# Reading a Nanobody Interface on a DUF4160 Domain, Swap by Swap

The nanobody in this study covered a patch of its target built from one strand, a neighbouring loop residue and helical segments. That surface mixed greasy side chains with charged ones, including several arginines. The target was a DUF4160 domain-containing protein from Gemmatimonadota, a member of a family whose name marks it as a domain of unknown function. All structures and binding outcomes described here were computed; none was measured in a laboratory.

Target sequence: MPTVLKTAGFIIRVHGPPREHPPPHVHVERGHDELVVIRLGTATSPPSVWAVYRMRNVDVLRAFRLVETHHALIDAAWRRLHG

Starting nanobody sequence: QVQLVESGGGSVQAGGSLRLSCAASGNTSSILAYGWFRQAPGKEREGVAALDTKEPDTYYADSVKGRFTVSLDNAKNTVYLQMNSLKPEDTALYYCAALAKDDDDDSGGQKYSIYWGQGTQVTVSA

A model of the two together, with the target as the first chain:
């Protein structure tokens, strides 16, 4: 699972599920067991959080901002893997 | 929907203090956390401070620990950033953000949205 970016104690990864083409999304990890799954936005739909596992709300807010900041890099990585 | 309005920015000499305010309106009961972010010229926007609305849980960037304090007045739906011992490197546009829990019936899971204020300028002169 390729890492797109590591910053501020977060690891941002794009996963390629083996099933049908899902909407673009990323996994943002922190420490050993914290995860948030963020669906990327579209022209008509804002980005949203799909799942949170063990991540503090203050850290979810930070992770979401980082995904917004690096959206172009993340989107390019998604397209490269799901293509 | 949530709207955020910042105030309290301005110019101050190094060593001075400012207090920023962020008033939230709309569906404020949905807000799980508030955050303060800043962006200096030529730099990426960075997280400065954040607090959880339900738990005694806060975040501070290392560069501001001991100088900045985030607090919340739940009755007024207003979050504050008290900035003491200001340094020229604190000069930035400061933004308030809110993490809000949305309706989860679209995906069968939790959804969240992030709302932003327009920002307030803080300028610290040597």

Residues are numbered sequentially along each chain, not by an antibody scheme. In the starting model, the binder's L32 and A33 (CDR1) lay against the target's N57. In CDR2, D52 hydrogen-bonded to N57, A50 rested on V58, D57 formed a salt bridge with R56, the backbone of T58 hydrogen-bonded to R56, and Y59 covered V58 and R62. In CDR3, L99 met N57 and V60, Y112 met V49 and V52, and I114 met L61 and F64. Framework residues F37, R45 and W116 completed the interface around L61, R65 and E68.

Each candidate below carried one swap and was compared with the incumbent, the best design up to that point. Try to guess each outcome before reading on.

## 1. D52S

The first swap replaced the binder's D52, in CDR2, with serine. The aspartate had hydrogen-bonded to the target's N57. Compared with the incumbent, D52S was predicted to preserve affinity for the target, so the starting design stayed in place. S52 only grazed N57 and V58, and the backbone hydrogen bond from T58 to R56 disappeared too. The contacts do not explain why these losses cost so little.

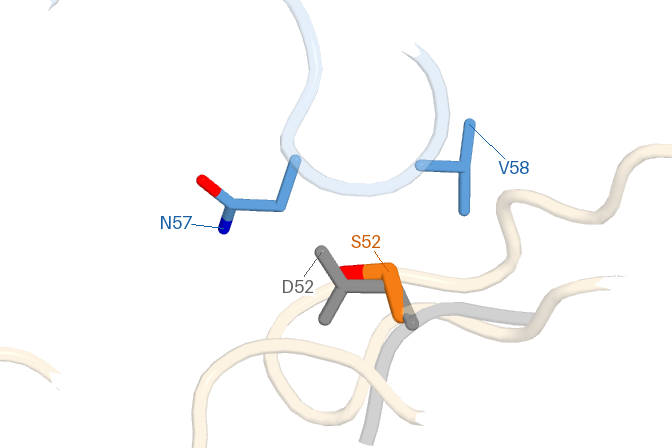
Close-up of D52S near the target's N57 and V58, with the old side chain in gray, the new one in orange and target residues in blue. Throughout, dashed lines are the polar contacts of just the one model drawn; the text counts only contacts that most of the models share.

## 2. Y34L

Y34, in the binder's CDR1, made only slight contact with the target's L61. This swap exchanged its large aromatic ring for leucine. Applied to this binder, Y34L was predicted to yield a binder equivalent to the incumbent, which was kept. L34 made the same slight contact with L61. With so little contact on either side of the swap, a small effect seems reasonable.

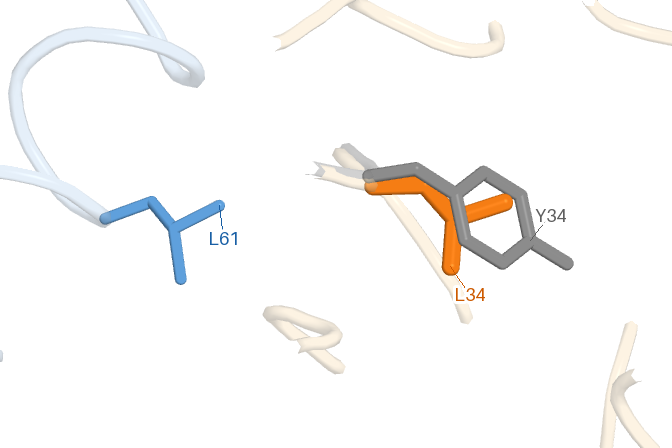
Close-up of Y34L beside the target's L61.

## 3. Y59H

In CDR2, the binder's Y59 spread across the target's V58 and R62. Histidine kept an aromatic ring there, but a smaller and more polar one. The predicted binding outlook for Y59H was likely neutral, and the incumbent did not change. H59 still covered V58 and R62 and added a hydrogen bond to R62, while W116 lost its hydrogen bond to E68. Retaining an aromatic ring may have preserved most of what tyrosine offered.

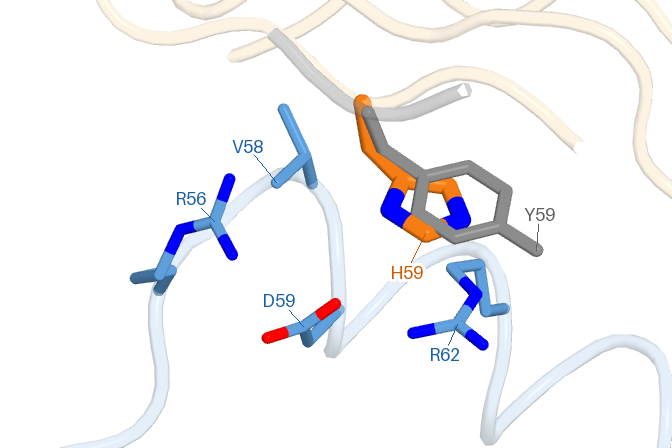
Close-up of Y59H with the target's R56, V58, D59 and R62.

## 4. T58H

T58 sat next door in CDR2 and reached the target's R56 through its backbone, not its side chain. The swap put a larger histidine there. In the event of T58H, predicted affinity would probably stay put, so the incumbent remained. The backbone hydrogen bond was gone, H58 made only passing contact with R56, and W116 again lost its bond to E68. The contacts alone would have suggested a penalty, and they do not show what offset it.

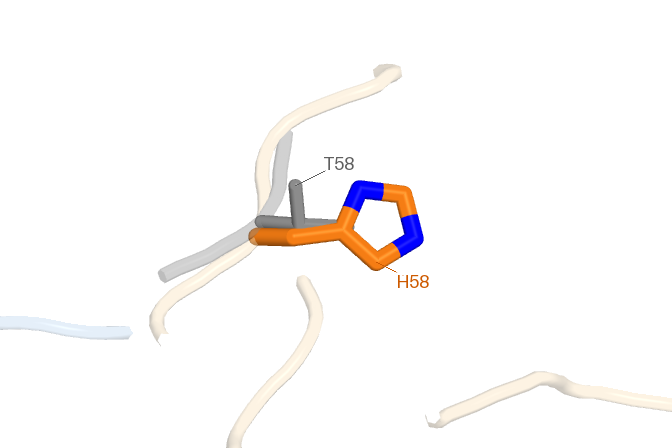
Close-up of T58H, where no target residue lies close enough to be drawn.

## 5. A33F

The binder's A33, in CDR1, placed a very small side chain against the target's N57. This candidate put a bulky phenylalanine in its place. Compared with the incumbent, A33F was predicted to reduce affinity for the target by a large margin, and it was dropped. The model did not settle on a trustworthy placement, so there were no new contacts to interpret. The likely problem is size: a large ring may not fit where alanine did.

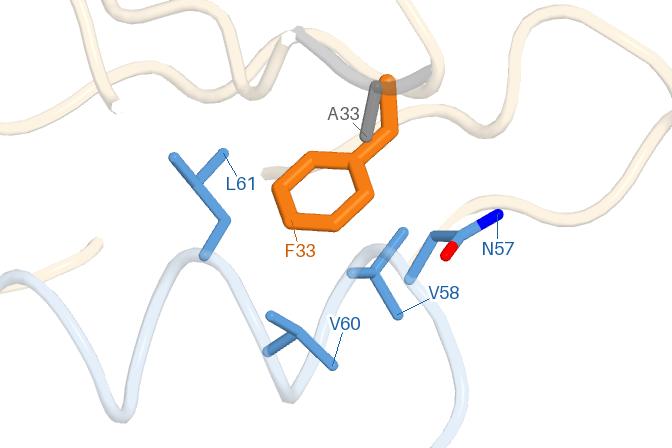
Close-up of A33F, laid onto the earlier design's pose, near the target's N57, V58, V60 and L61.

## 6. L32Y

L32, the neighbouring CDR1 residue, also rested on the target's N57. Tyrosine brought more bulk, an aromatic ring and a hydroxyl group. Applied to this binder, L32Y was expected to yield a binder equivalent to the incumbent, which held its place. Y32 made lighter contact with N57 than leucine had. This position seems to tolerate a larger side chain, though without a predicted benefit.

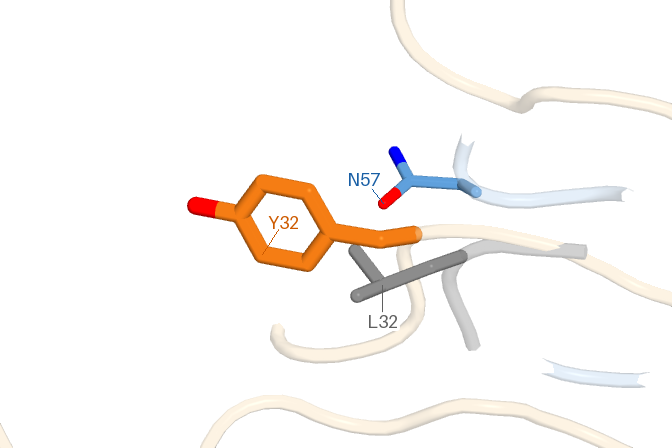
Close-up of L32Y beside the target's N57.

## 7. Y59N

This swap returned to the binder's Y59, which covered the target's V58 and R62, and replaced it with asparagine, a smaller polar residue with no ring. The predicted binding outlook for Y59N was likely neutral, so the incumbent stayed. N59 kept its contact with V58, and its side chain hydrogen-bonded to V58's backbone and to the target's D59. Contact with R62 was lost, as was the W116 bond to E68. The new polar bonds may have made up for the missing ring.

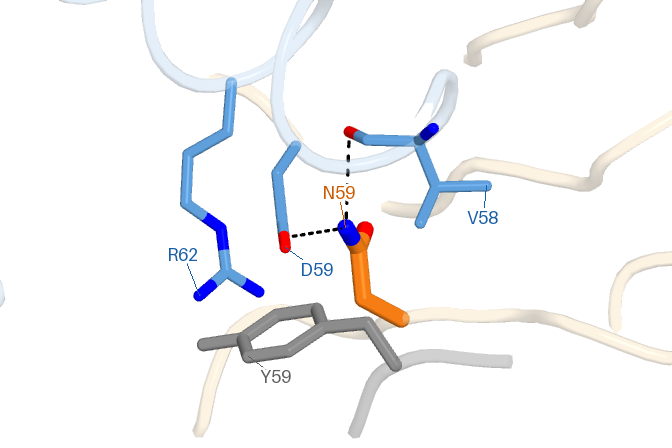
Close-up of Y59N with the target's V58, D59 and R62.

## 8. A33D

Here the binder's A33, still resting on the target's N57, became aspartate, which is somewhat larger and negatively charged. In the event of A33D, predicted affinity would probably decrease by a large margin, and the incumbent was retained. Once more the model gave no reliable placement and so no contacts to read. Together with A33F, this suggests a site that favors a small, uncharged side chain.

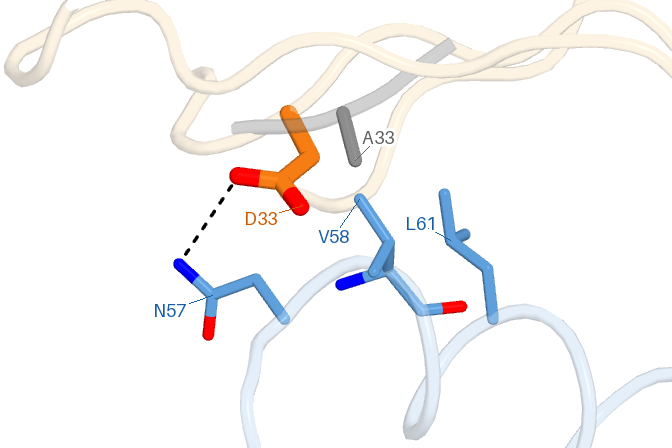
Close-up of A33D near the target's N57, V58 and L61.

## 9. K111R

K111, in CDR3, made slight contact with the target's V49. Arginine kept the positive charge on a different, larger head group. Compared with the incumbent, K111R was predicted to enhance affinity for the target. It became the new incumbent, so R111 was carried forward. Yet R111 sat close to the target's R39, a like charge, and W116 lost its bond to E68. Neither change explains the gain.

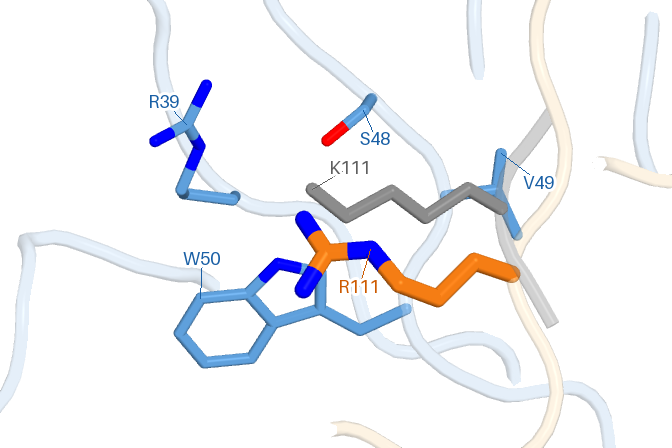
Close-up of K111R with the target's R39, S48, V49 and W50.

## 10. Y59N

The same asparagine swap was now made in the incumbent carrying R111, where the binder's Y59 again covered the target's V58 and R62. Applied to this binder, Y59N was predicted to yield a looser binder of the target, and Y59 was kept. N59 touched V58 and hydrogen-bonded to the target's D59, but contact with R62 was lost, and F37 no longer met L61. The lost contacts may have mattered, but the earlier neutral result warns that this swap's effect depends on the rest of the binder.

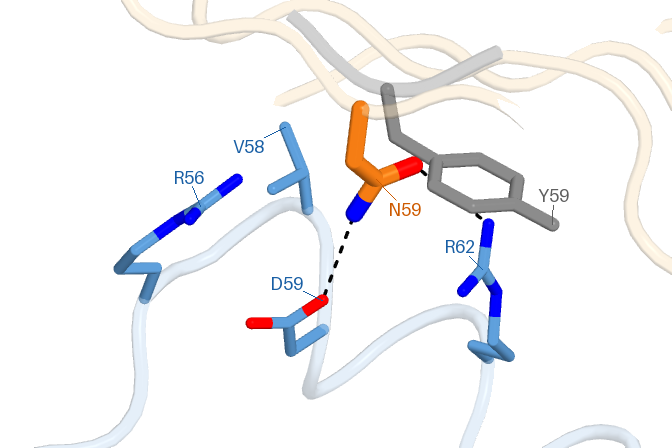
Close-up of Y59N in the R111 background, with the target's R56, V58, D59 and R62.

## 11. Y34H

The binder's Y34, which touched the target's L61 only lightly, was changed to histidine, a smaller and more polar ring. The predicted binding outlook for Y34H was likely neutral, and the incumbent went on unchanged. H34 touched L61 just as lightly, while the backbones of the binder's Q110 and the target's A51 gained a hydrogen bond. As with Y34L, the modest contact fits a modest effect.

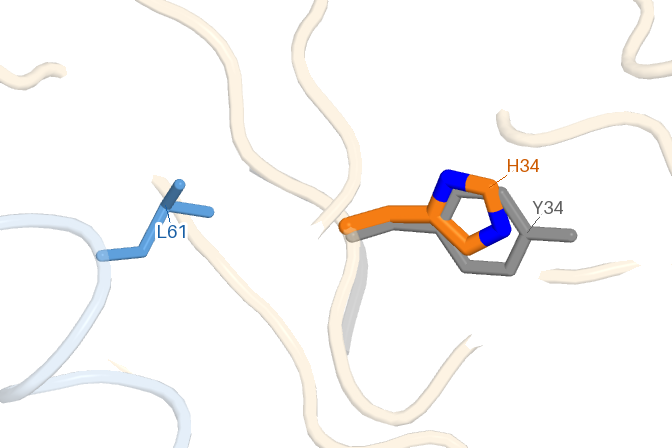
Close-up of Y34H beside the target's L61.

## 12. Y59D

This candidate gave the binder an aspartate at position 59, in place of the tyrosine over the target's V58 and R62. In the event of Y59D, predicted affinity would probably decrease, so tyrosine stayed. The new aspartate touched V58 and formed a salt bridge with R62, but it also sat near the target's own D59, and the T58 backbone bond to R56 was lost. Repulsion between the two aspartates may have undercut the salt bridge.

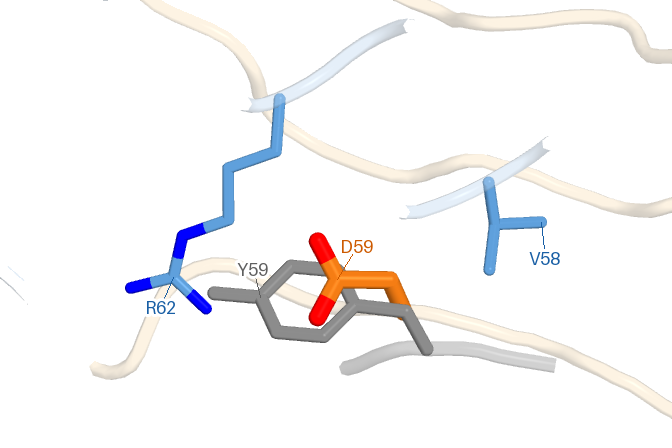
Close-up of Y59D with the target's V58 and R62.

## 13. G35R

G35, in the binder's CDR1, has no side chain beyond a hydrogen and made only slight contact with the target's L61. Arginine introduced a long, positively charged one. Compared with the incumbent, G35R was predicted to reduce affinity for the target severely, and glycine was kept. No dependable placement emerged, so there were no contacts to weigh. A long charged side chain was probably too much for a spot occupied by glycine.

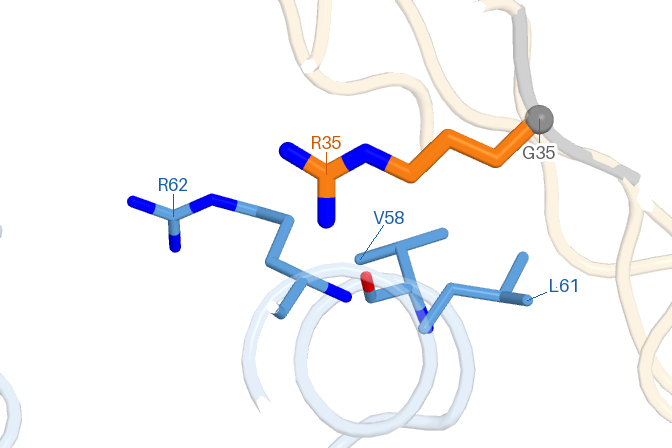
Close-up of G35R, laid onto the earlier design's pose, near the target's V58, L61 and R62.

## 14. D57W

The binder's D57, in CDR2, formed a salt bridge with the target's R56. Tryptophan exchanged that negative charge for a large, neutral aromatic surface. Applied to this binder, D57W was predicted to yield a looser binder of the target, and D57 remained. W57 did lie against R56, but the salt bridge was gone, along with the T58 backbone bond to the same arginine. Aromatic contact probably did not replace the lost charge pairing.

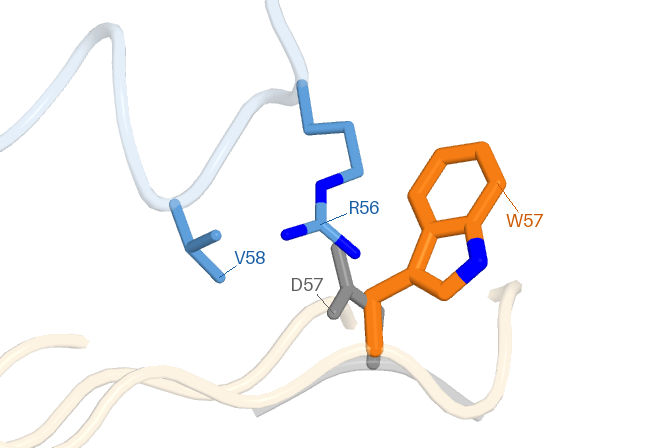
Close-up of D57W with the target's R56 and V58.

## 15. I114V

In CDR3, the binder's I114 rested on the target's L61 and F64. Valine is also greasy and branched, but one carbon shorter. The predicted binding outlook for I114V was likely positive. It became the incumbent, with V114 joining R111. V114 met the same two target residues, while L32 lost its firm contact with N57. A slightly slimmer side chain may have fitted better against this greasy pair.

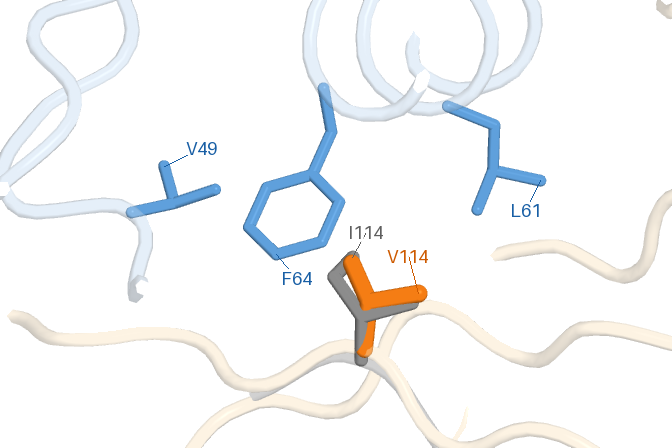
Close-up of I114V with the target's V49, L61 and F64.

## 16. S107P

S107 lay in CDR3 without lasting contact with the target. Proline replaced a small polar residue with a rigid one. In the event of S107P, predicted affinity would probably stay put, and the incumbent was unchanged. P107 made no lasting contact either, although W116 now rested against the target's E68. A residue away from the target would be expected to have little direct effect.

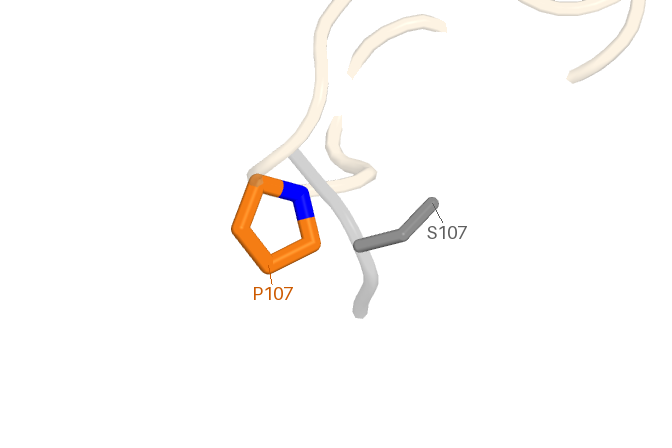
Close-up of S107P, with the old binder laid onto the new pose and no target residue close enough to be drawn.

## 17. L32S

In the incumbent with R111 and V114, the binder's L32 only skimmed the target's N57. Serine made this CDR1 position smaller and more polar. Compared with the incumbent, L32S was predicted to enhance affinity for the target, so S32 was carried forward with the other two swaps. S32 touched N57 just as lightly, and W116 regained its hydrogen bond to E68. Serine's polarity may suit this lightly used site better than leucine's greasy chain, but the contacts give only weak support.

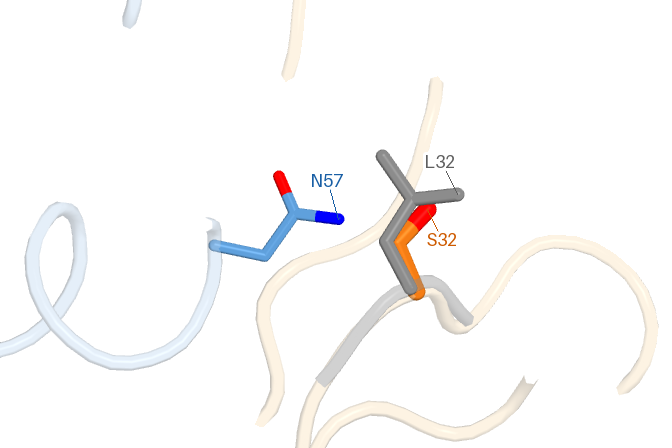
Close-up of L32S beside the target's N57.

## 18. G109H

G109, in CDR3, had no lasting contact with the target. Histidine added a polar aromatic side chain. Applied to this binder, G109H was predicted to yield a binder equivalent to the incumbent, which stayed as it was. H109 reached the target's W50, but only lightly. Such a slight new contact may simply have been too little to matter.

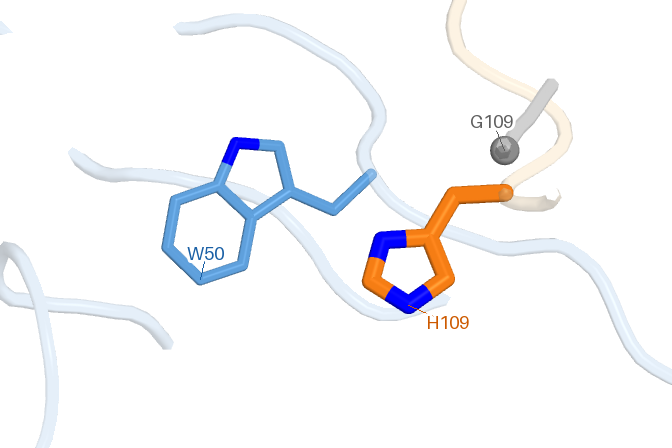
Close-up of G109H beside the target's W50.

## 19. V114L

The binder's V114 lay against the target's L61 and F64. Leucine kept the site greasy, but was longer and branched farther from the backbone. The predicted binding outlook for V114L was likely strongly negative, and valine was kept. L114 still met L61 and F64, but F37 lost contact with R62, and L99 with both N57 and L61. Leucine and isoleucine are equal in size, so shape, not bulk alone, probably matters here.

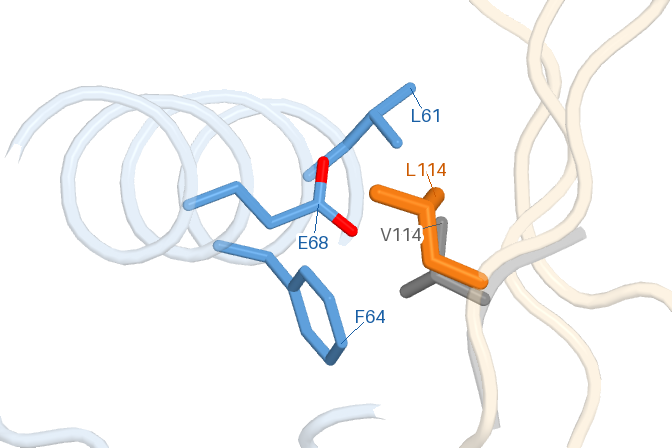
Close-up of V114L with the target's L61, F64 and E68.

## The final design

The best design carried K111R, I114V and L32S, and was predicted to bind far better than the starting nanobody. Its modelled interface was confident.

Final nanobody sequence: QVQLVESGGGSVQAGGSLRLSCAASGNTSSISAYGWFRQAPGKEREGVAALDTKEPDTYYADSVKGRFTVSLDNAKNTVYLQMNSLKPEDTALYYCAALAKDDDDDSGGQRYSVYWGQGTQVTVSA

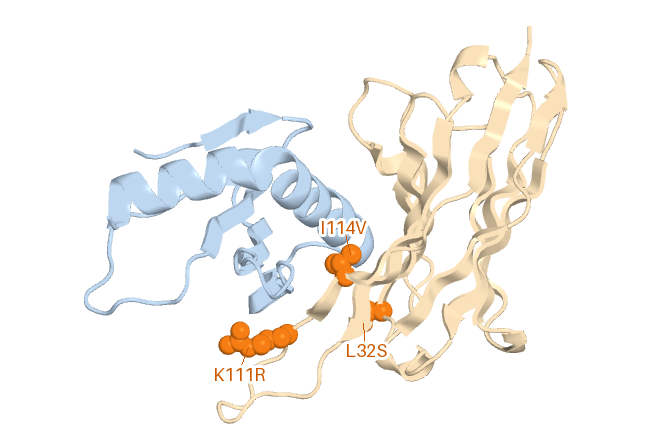
The whole final complex, with the target in pale blue, the binder in pale orange and the side chains that differ from the start as orange spheres.

## What this target wants from a binder

The predictions favored a small, uncharged residue at the binder's position 33, against the target's N57; both phenylalanine and aspartate were heavily penalized. They also favored leaving G35 alone, at least rather than adding a long charged side chain.

At position 114, facing L61 and F64, they favored a compact, greasy side chain: valine over isoleucine, and strongly over leucine. Matching the greasy character was not enough; shape seemed to count.

Around R56, they favored keeping the negative charge of D57. At position 59, tyrosine was the safest choice over V58 and R62. Histidine looked equivalent in the one background tested, asparagine was neutral and later worse, and aspartate was worse, perhaps because the target's D59 is nearby.

Arginine at 111 and serine at 32 were both favored, though their contacts explain little. In the final model R111 did lie against the target's W50. Tyrosine at 32 was merely neutral in an earlier background.

Positions 34, 52, 58, 107 and 109 tolerated the swaps tried. Finally, the W116 bond to E68 vanished in several neutral candidates and in one improved one, so a single lost hydrogen bond is a poor guide by itself. The predictions favored judging the fit of the whole interface.